A nanobody against a DUF982 protein from Rhizobiaceae

The target was a DUF982 domain-containing protein from Rhizobiaceae, possibly just one domain of it.

Target sequence: MSIEWKNSVSVRIGTGHAEMIKGPVEAFDALNNRWPAEHGALYVEAKSQCSDAVARGSADEGARNAFIDAAVEATLLA

Starting nanobody, 123 residues: QVQLVETGGGLVQAGGSLRLSCAASGSLDNIFVMGWFRQAPGKEREFVATIFWGSGSTYYADSVKGRFTISRDNGKNMVYLQMHSLKPEDTAIYYCAAGRDYKSIKTGRNLYWGQGTQVTVSS

In silico complex, binder last:
């Protein structure tokens, strides 16, 4: 069972359909494999925090906040 | 709707300090960035500082780095701009702004705006 945040984050990456990111595993996958090529400071921070959350086995609301900021930076919130 | 009300403007001597406050109310669920802009007489409105609501990360215009600090409370209710080492060039109407994403801040579009508060820096 995947580690999940209390509340998911809705993003729209590349295709035009919204998707719900439920925790740091899915968030790291989105950041690492599917994110737009333009990477800002908040993208870098989100990758670090989500990776750490996965390694610790913790949902970590700080990682969720960092992921939201990366999505806000990249205009991906849906 | 989102409503923004700025307070804290006034007259201050060069080298002095002021703290601006922005009270936000209304439907804040879709607000993820807030910030400050300013407009001097005869000039275009310019970006001053922004804060991201998730982790509280900030960006500043080069002209204010090291002198101004943007901050927020734990909710989406209050944003502050602490201004130190004020210069006559900082004289402007300061506007609080709120929006959904950083693109809105960069373009100055799709933002909610306050009515502004005057800051006047005398020599």
């Amino acid at each position: 069972m995947s580690i999940e945040w209390k509340n998911s984050v809705s993003v729209r990456i590349g295709t035009g359909h919204a998707e719900m990111i439920k925790g740091p595993v899915e968030a790291f996958d989105a950041l690492n494999n599917r994110w737009p090529a333009e990477h800002g400071a908040l993208y870098v921070e989100a990758k670090s925090q989500c990776s750490d959350a996965v390694a610790r086995g913790s949902a970590d609301e700080g990682a969720r906040n960092a992921f939201i900021d990366a999505a806000v930076e990249a205009t991906l919130l849906a | 709707q989102v409503q923004l009300v700025e307070t804290g403007g006034g007259l201050v001597q060069a080298g002095g300090s002021l703290r601006l406050s922005c009270a936000a109310s209304g439907s804040l669920d879709n607000i993820f960035v807030m910030g400050w802009f300013r407009q001097a007489p005869g000039k275009e409105r310019e970006f001053v500082a922004t804060i991201f609501w998730g982790s509280g990360s900030t960006y500043y215009a080069d002209s204010v780095k090291g002198r101004f600090t943007i901050s927020r409370d734990n909710g989406k209710n209050m944003v502050y701009l602490q201004m130190h080492s004020l210069k006559p060039e900082d004289t402007a109407i300061y506007y609080c702004a709120a929006g959904r994403d950083y693109k809105s801040i960069k373009t100055g579009r799709n933002l909610y705006w306050g009515q502004g508060t005057q800051v006047t820096v005398s020599s």

The site comprised the target's helical residues A41, L42, N65, A66, I68, D69, V72 and E73, with loop residues T75, L77 and A78 at the end of the chain. Numbering runs sequentially along each chain, not by an antibody scheme. Every structure and binding outcome here came from computation, with no experimental measurement behind it.

In trial 1, the binder's CDR3 changed from R to Y at position 100, and the modelled interface held about level. Arginine had hydrogen-bonded to the backbone of the target's L77 and A78. Tyrosine kept the L77 bond and leaned against that leucine, perhaps making up for the lost A78 bond. The starting design remained the running best.

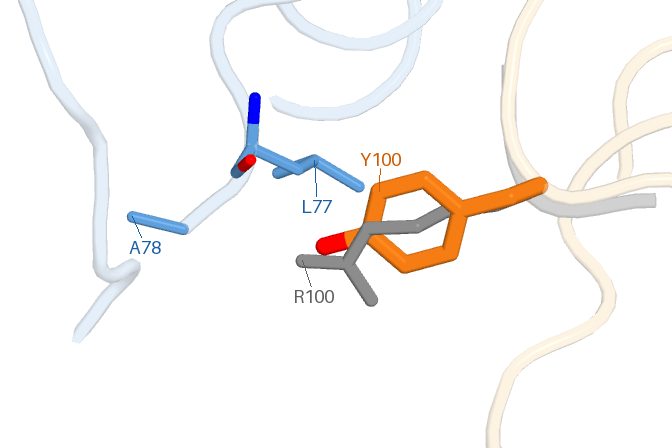
R to Y at position 100 beside target L77 and A78, with the old side chain gray, the new one orange and target residues blue. Here and below, any dashes link polar atoms that lie close in one sampled model; the discussion ignores those that don't recur across predictions.

Trial 2 changed G to Y at position 54, in CDR2, and the modelled interface deteriorated. Tyrosine preserved the backbone hydrogen bond to the target's D69 and reached N65 and I68, while the binder's S55 settled against D69. These gains did not explain the decline, and the mutation was dropped.

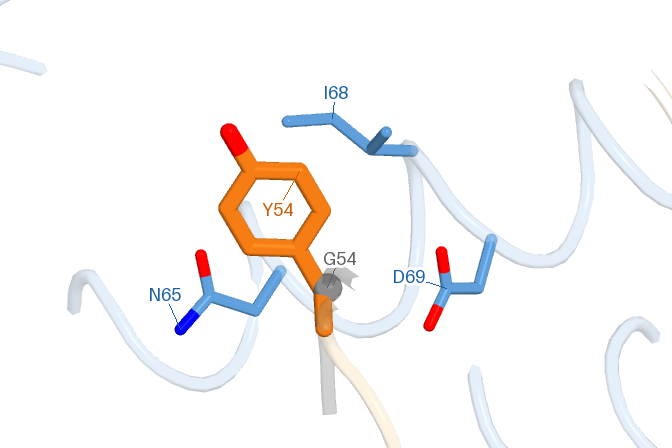
G to Y at position 54, with target N65, I68 and D69.

Trial 3 combined R to F at position 100 with Y to R at position 102. The modelled interface deteriorated sharply, leaving no reliable placement for the binder. Phenylalanine lacks arginine's hydrogen-bond donors, and the binder's Y102 had rested against the target's E73 while pairing backbone to backbone with V72. Either mutation could have been responsible.

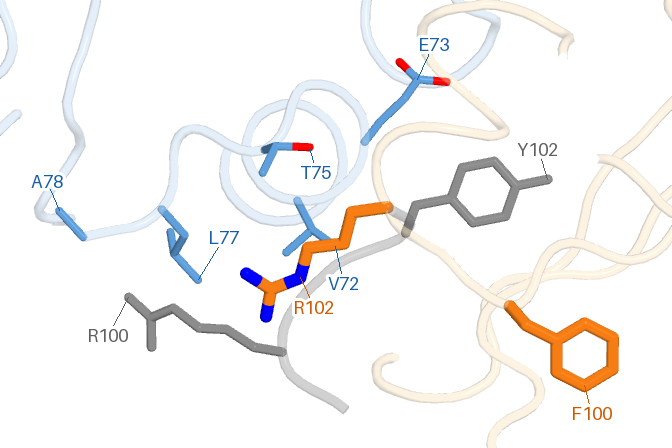
R to F at position 100 and Y to R at position 102, near target V72, E73, L77 and A78.

With F to L at position 52, trial 4 brought a large deterioration in the modelled interface. This CDR2 phenylalanine had sat centrally, against the target's L42, D69, V72 and E73. The variant could not be placed with confidence, suggesting that leucine, though hydrophobic, could not stand in for the flat ring.

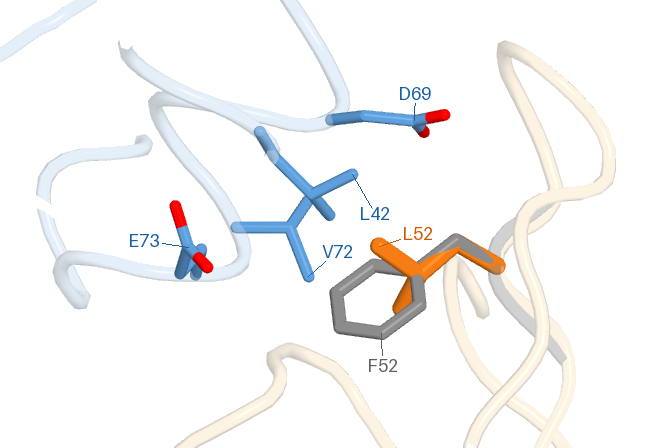
F to L at position 52, laid onto the earlier pose beside target L42, D69, V72 and E73.

Trial 5 paired G to H at position 54 with S to F at position 57, and the modelled interface improved. Histidine kept the backbone bond to the target's D69 and reached N65 and I68. Phenylalanine covered A41 as well as the L42 that serine had touched, plausibly a good match for that nonpolar patch. The binder's S55 also nestled against D69. Tyrosine at 54 had made the same contacts as histidine and fared worse, so those alone could not explain the gain. Neither mutation could be credited separately, and both entered the running best.

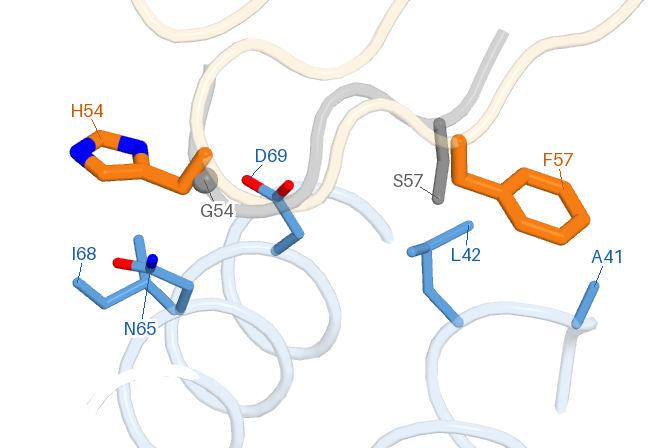
G to H at position 54 and S to F at position 57, with target A41, L42, N65, I68 and D69.

In trial 6, F to R at position 52 came with Y to R at position 102, and the modelled interface deteriorated severely. No dependable binding arrangement emerged. Arginines might seem suited to the target's acidic D69 and E73, but they replaced rings that had lain against the helix. Their separate effects were unresolved.

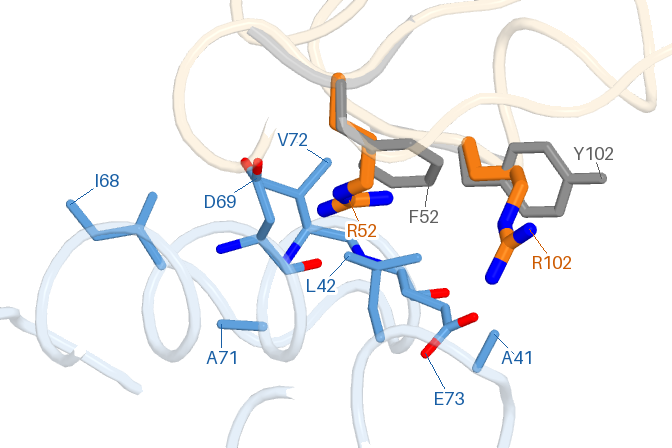
F to R at position 52 and Y to R at position 102, laid onto the earlier pose near target L42, D69, V72 and E73.

Trial 7 changed Y to M at position 59, in CDR2, and the modelled interface improved. Tyrosine had touched the target's L42 and hydrogen-bonded to E73, whereas methionine only grazed them. The contacts offered no clear reason for the gain, though that hydrogen bond was evidently dispensable. M59 joined the running best.

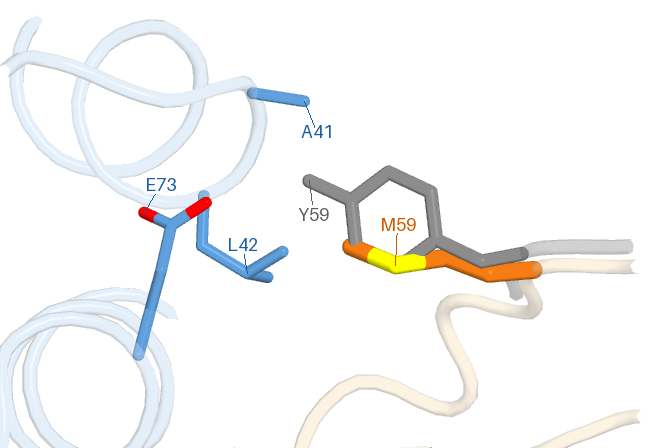
Y to M at position 59, with target A41, L42 and E73.

R to A at position 109, in trial 8, left the modelled interface essentially unchanged. Neither side chain at this CDR3 position made lasting contact with the target. The binder's R100 regained its bond to the target's A78 backbone, absent from the running best at that point, but to no clear benefit. The mutation was not kept.

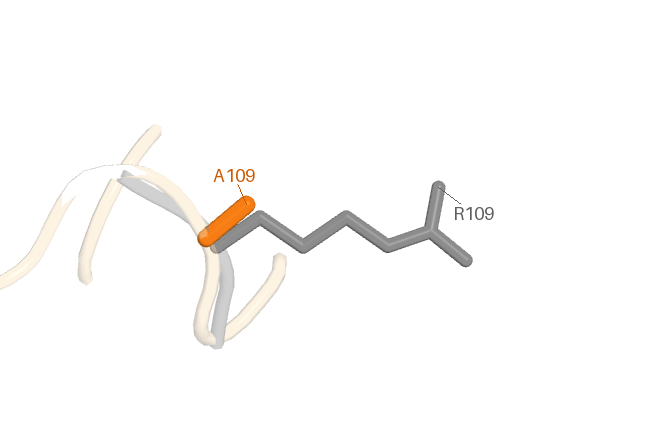
R to A at position 109, with no target residue near enough to draw.

Trial 9 changed S to N at position 55, and the modelled interface deteriorated greatly. Serine had held the target's D69 through both backbone and side-chain hydrogen bonds. With asparagine, the binder's position became uncertain. Its longer amide probably could not reproduce the close geometry of a hydroxyl.

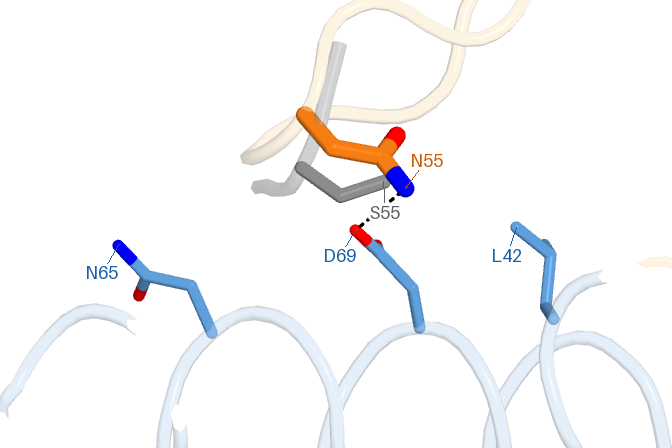
S to N at position 55, with target L42, N65 and D69.

After D to T at position 101, in trial 10, the modelled interface again deteriorated steeply. The CDR3 aspartate had lain against the target's V72 and T75, and threonine retained only T75. That loss seemed small for so large an effect, so aspartate may also have supported the loop's shape.

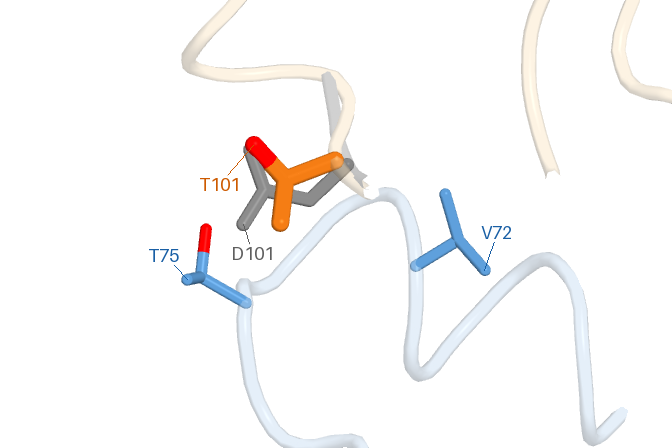
D to T at position 101, with target V72 and T75.

Trial 11 changed S to T at position 55, and the modelled interface improved. Threonine preserved serine's hydrogen bonds to the target's D69 and added contact with A66, plausibly through its extra methyl group. Elsewhere, the binder's R100 recovered its bond to the A78 backbone, and its K103 met the target's T75. T55 went into the running best.

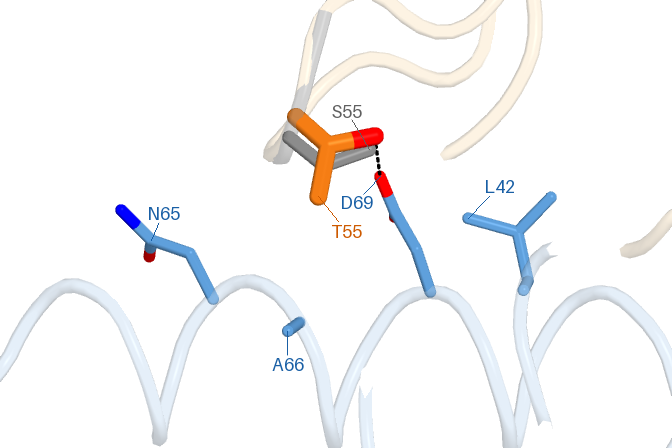
S to T at position 55, with target L42, N65, A66 and D69.

Trial 12 combined F to R at position 32 with T to S at position 55. The modelled interface deteriorated drastically, and no trustworthy placement remained. F32, in CDR1, had covered the target's hydrophobic I68, V72 and L77, an unwelcoming surface for a charge. Serine had been workable at 55 before, which made arginine the likelier culprit, although it was not tested alone.

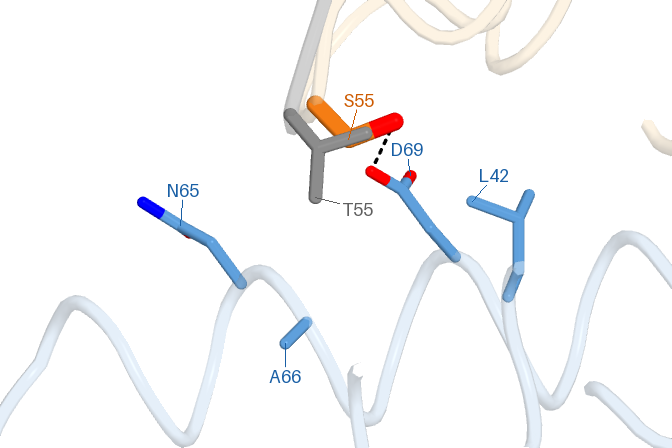
T to S at position 55, with target L42, N65, A66 and D69.

For trial 13, the mutation was F to W at position 52, and the modelled interface deteriorated by a wide margin. Tryptophan touched the same target residues and even added a hydrogen bond to the D69 backbone, so the contacts did not account for the result. Together with leucine's outcome, it suggested a space closely fitted to phenylalanine.

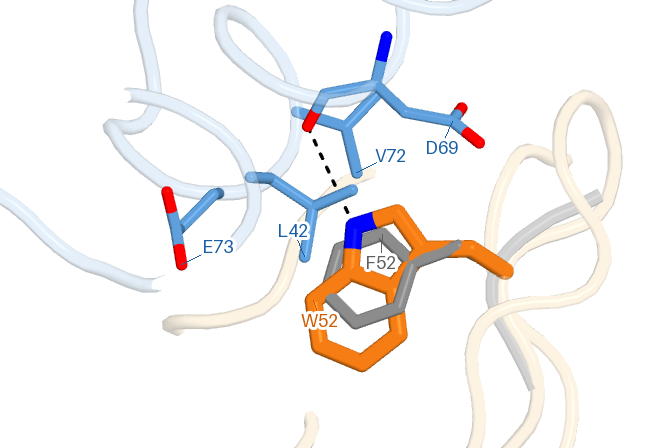
F to W at position 52, with target L42, D69, V72 and E73.

Trial 14 changed D to F at position 101, and the modelled interface deteriorated. The ring kept the target's V72 and T75 and reached L77, but the binder's K103 lost touch with T75. As with threonine, removing aspartate may have disturbed the loop.

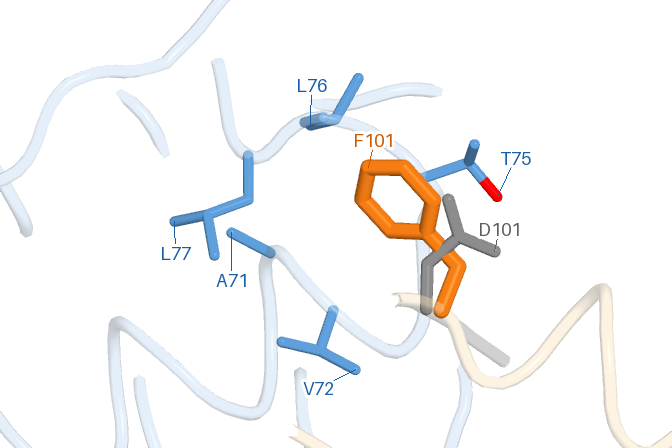
D to F at position 101, with target V72, T75 and L77.

In trial 15, H to G at position 54 and T to S at position 55 produced a large deterioration of the modelled interface. The hydrogen bonds to the target's D69 survived, but the close fit against N65, A66, I68 and D69 was lost. This suggested that the surrounding contact mattered, without showing each mutation's share.

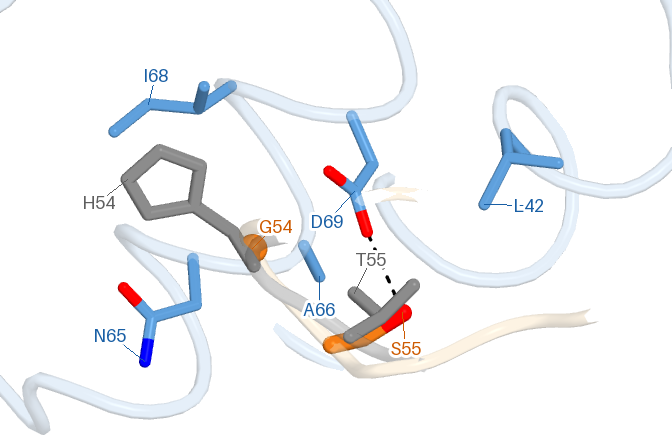
H to G at position 54 and T to S at position 55, with target N65, A66, I68 and D69.

Trial 16 joined F to M at position 57 with D to I at position 101, and the modelled interface deteriorated heavily. Methionine still met the target's A41 and L42. Isoleucine only skimmed V72 and T75, although the binder's Y102 gained contact with V72. The earlier results at 101 cast suspicion on isoleucine, but did not clear methionine.

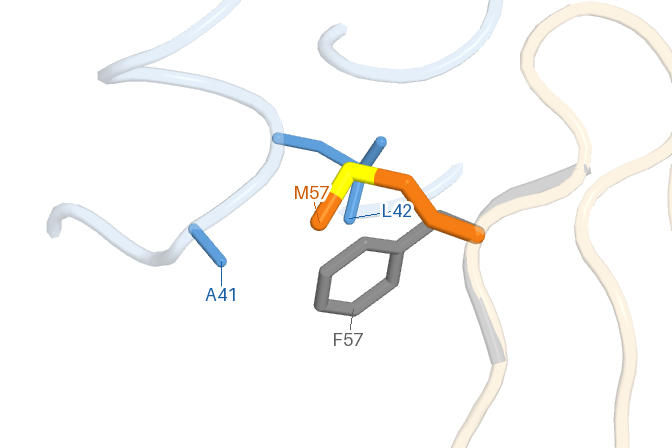
F to M at position 57, with target A41 and L42.

Trial 17 changed Y to W at position 102, and the modelled interface stayed much the same. Tryptophan kept the backbone pairing with the target's V72 and the contact with E73, so either ring apparently served. Tyrosine was retained.

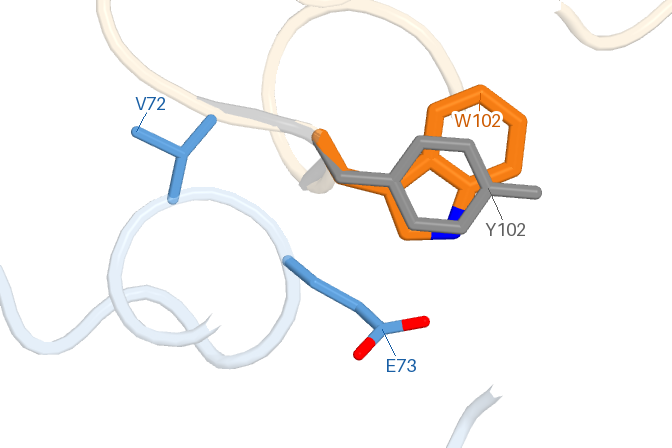
Y to W at position 102, with target V72 and E73.

The best design overall was the one from trial 11, carrying H54, T55, F57 and M59. Its modelled interface was confidently predicted and greatly improved over the start.

Final sequence: QVQLVETGGGLVQAGGSLRLSCAASGSLDNIFVMGWFRQAPGKEREFVATIFWHTGFTMYADSVKGRFTISRDNGKNMVYLQMHSLKPEDTAIYYCAAGRDYKSIKTGRNLYWGQGTQVTVSS

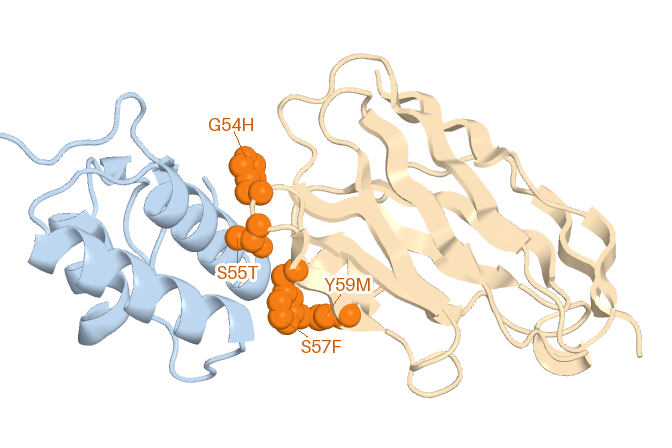
The final complex, with the target pale blue, the binder pale orange and side chains that differ from the start as orange spheres.

For this target, the predictions favored a hydrophobic core of binder F32 over target I68, V72 and L77, and binder F52 between L42 and the helix bearing D69. They favored a short hydroxyl side chain at 55, best supplied by threonine, which bonded to D69 while touching A66. Around it, they preferred H54 and F57 as a pair, covering the target's N65, I68, A41 and L42, and methionine over tyrosine at 59. In CDR3, they favored aspartate at 101, tyrosine or tryptophan at 102, and arginine or tyrosine at 100 to bond with the backbone of the target's tail.

The predictions argued against resizing F52, replacing D101, or placing tyrosine at 54 or asparagine at 55. Every variant that swapped an interface ring for arginine also fared badly, though always alongside another mutation. Added contacts alone were no guarantee of better predicted binding.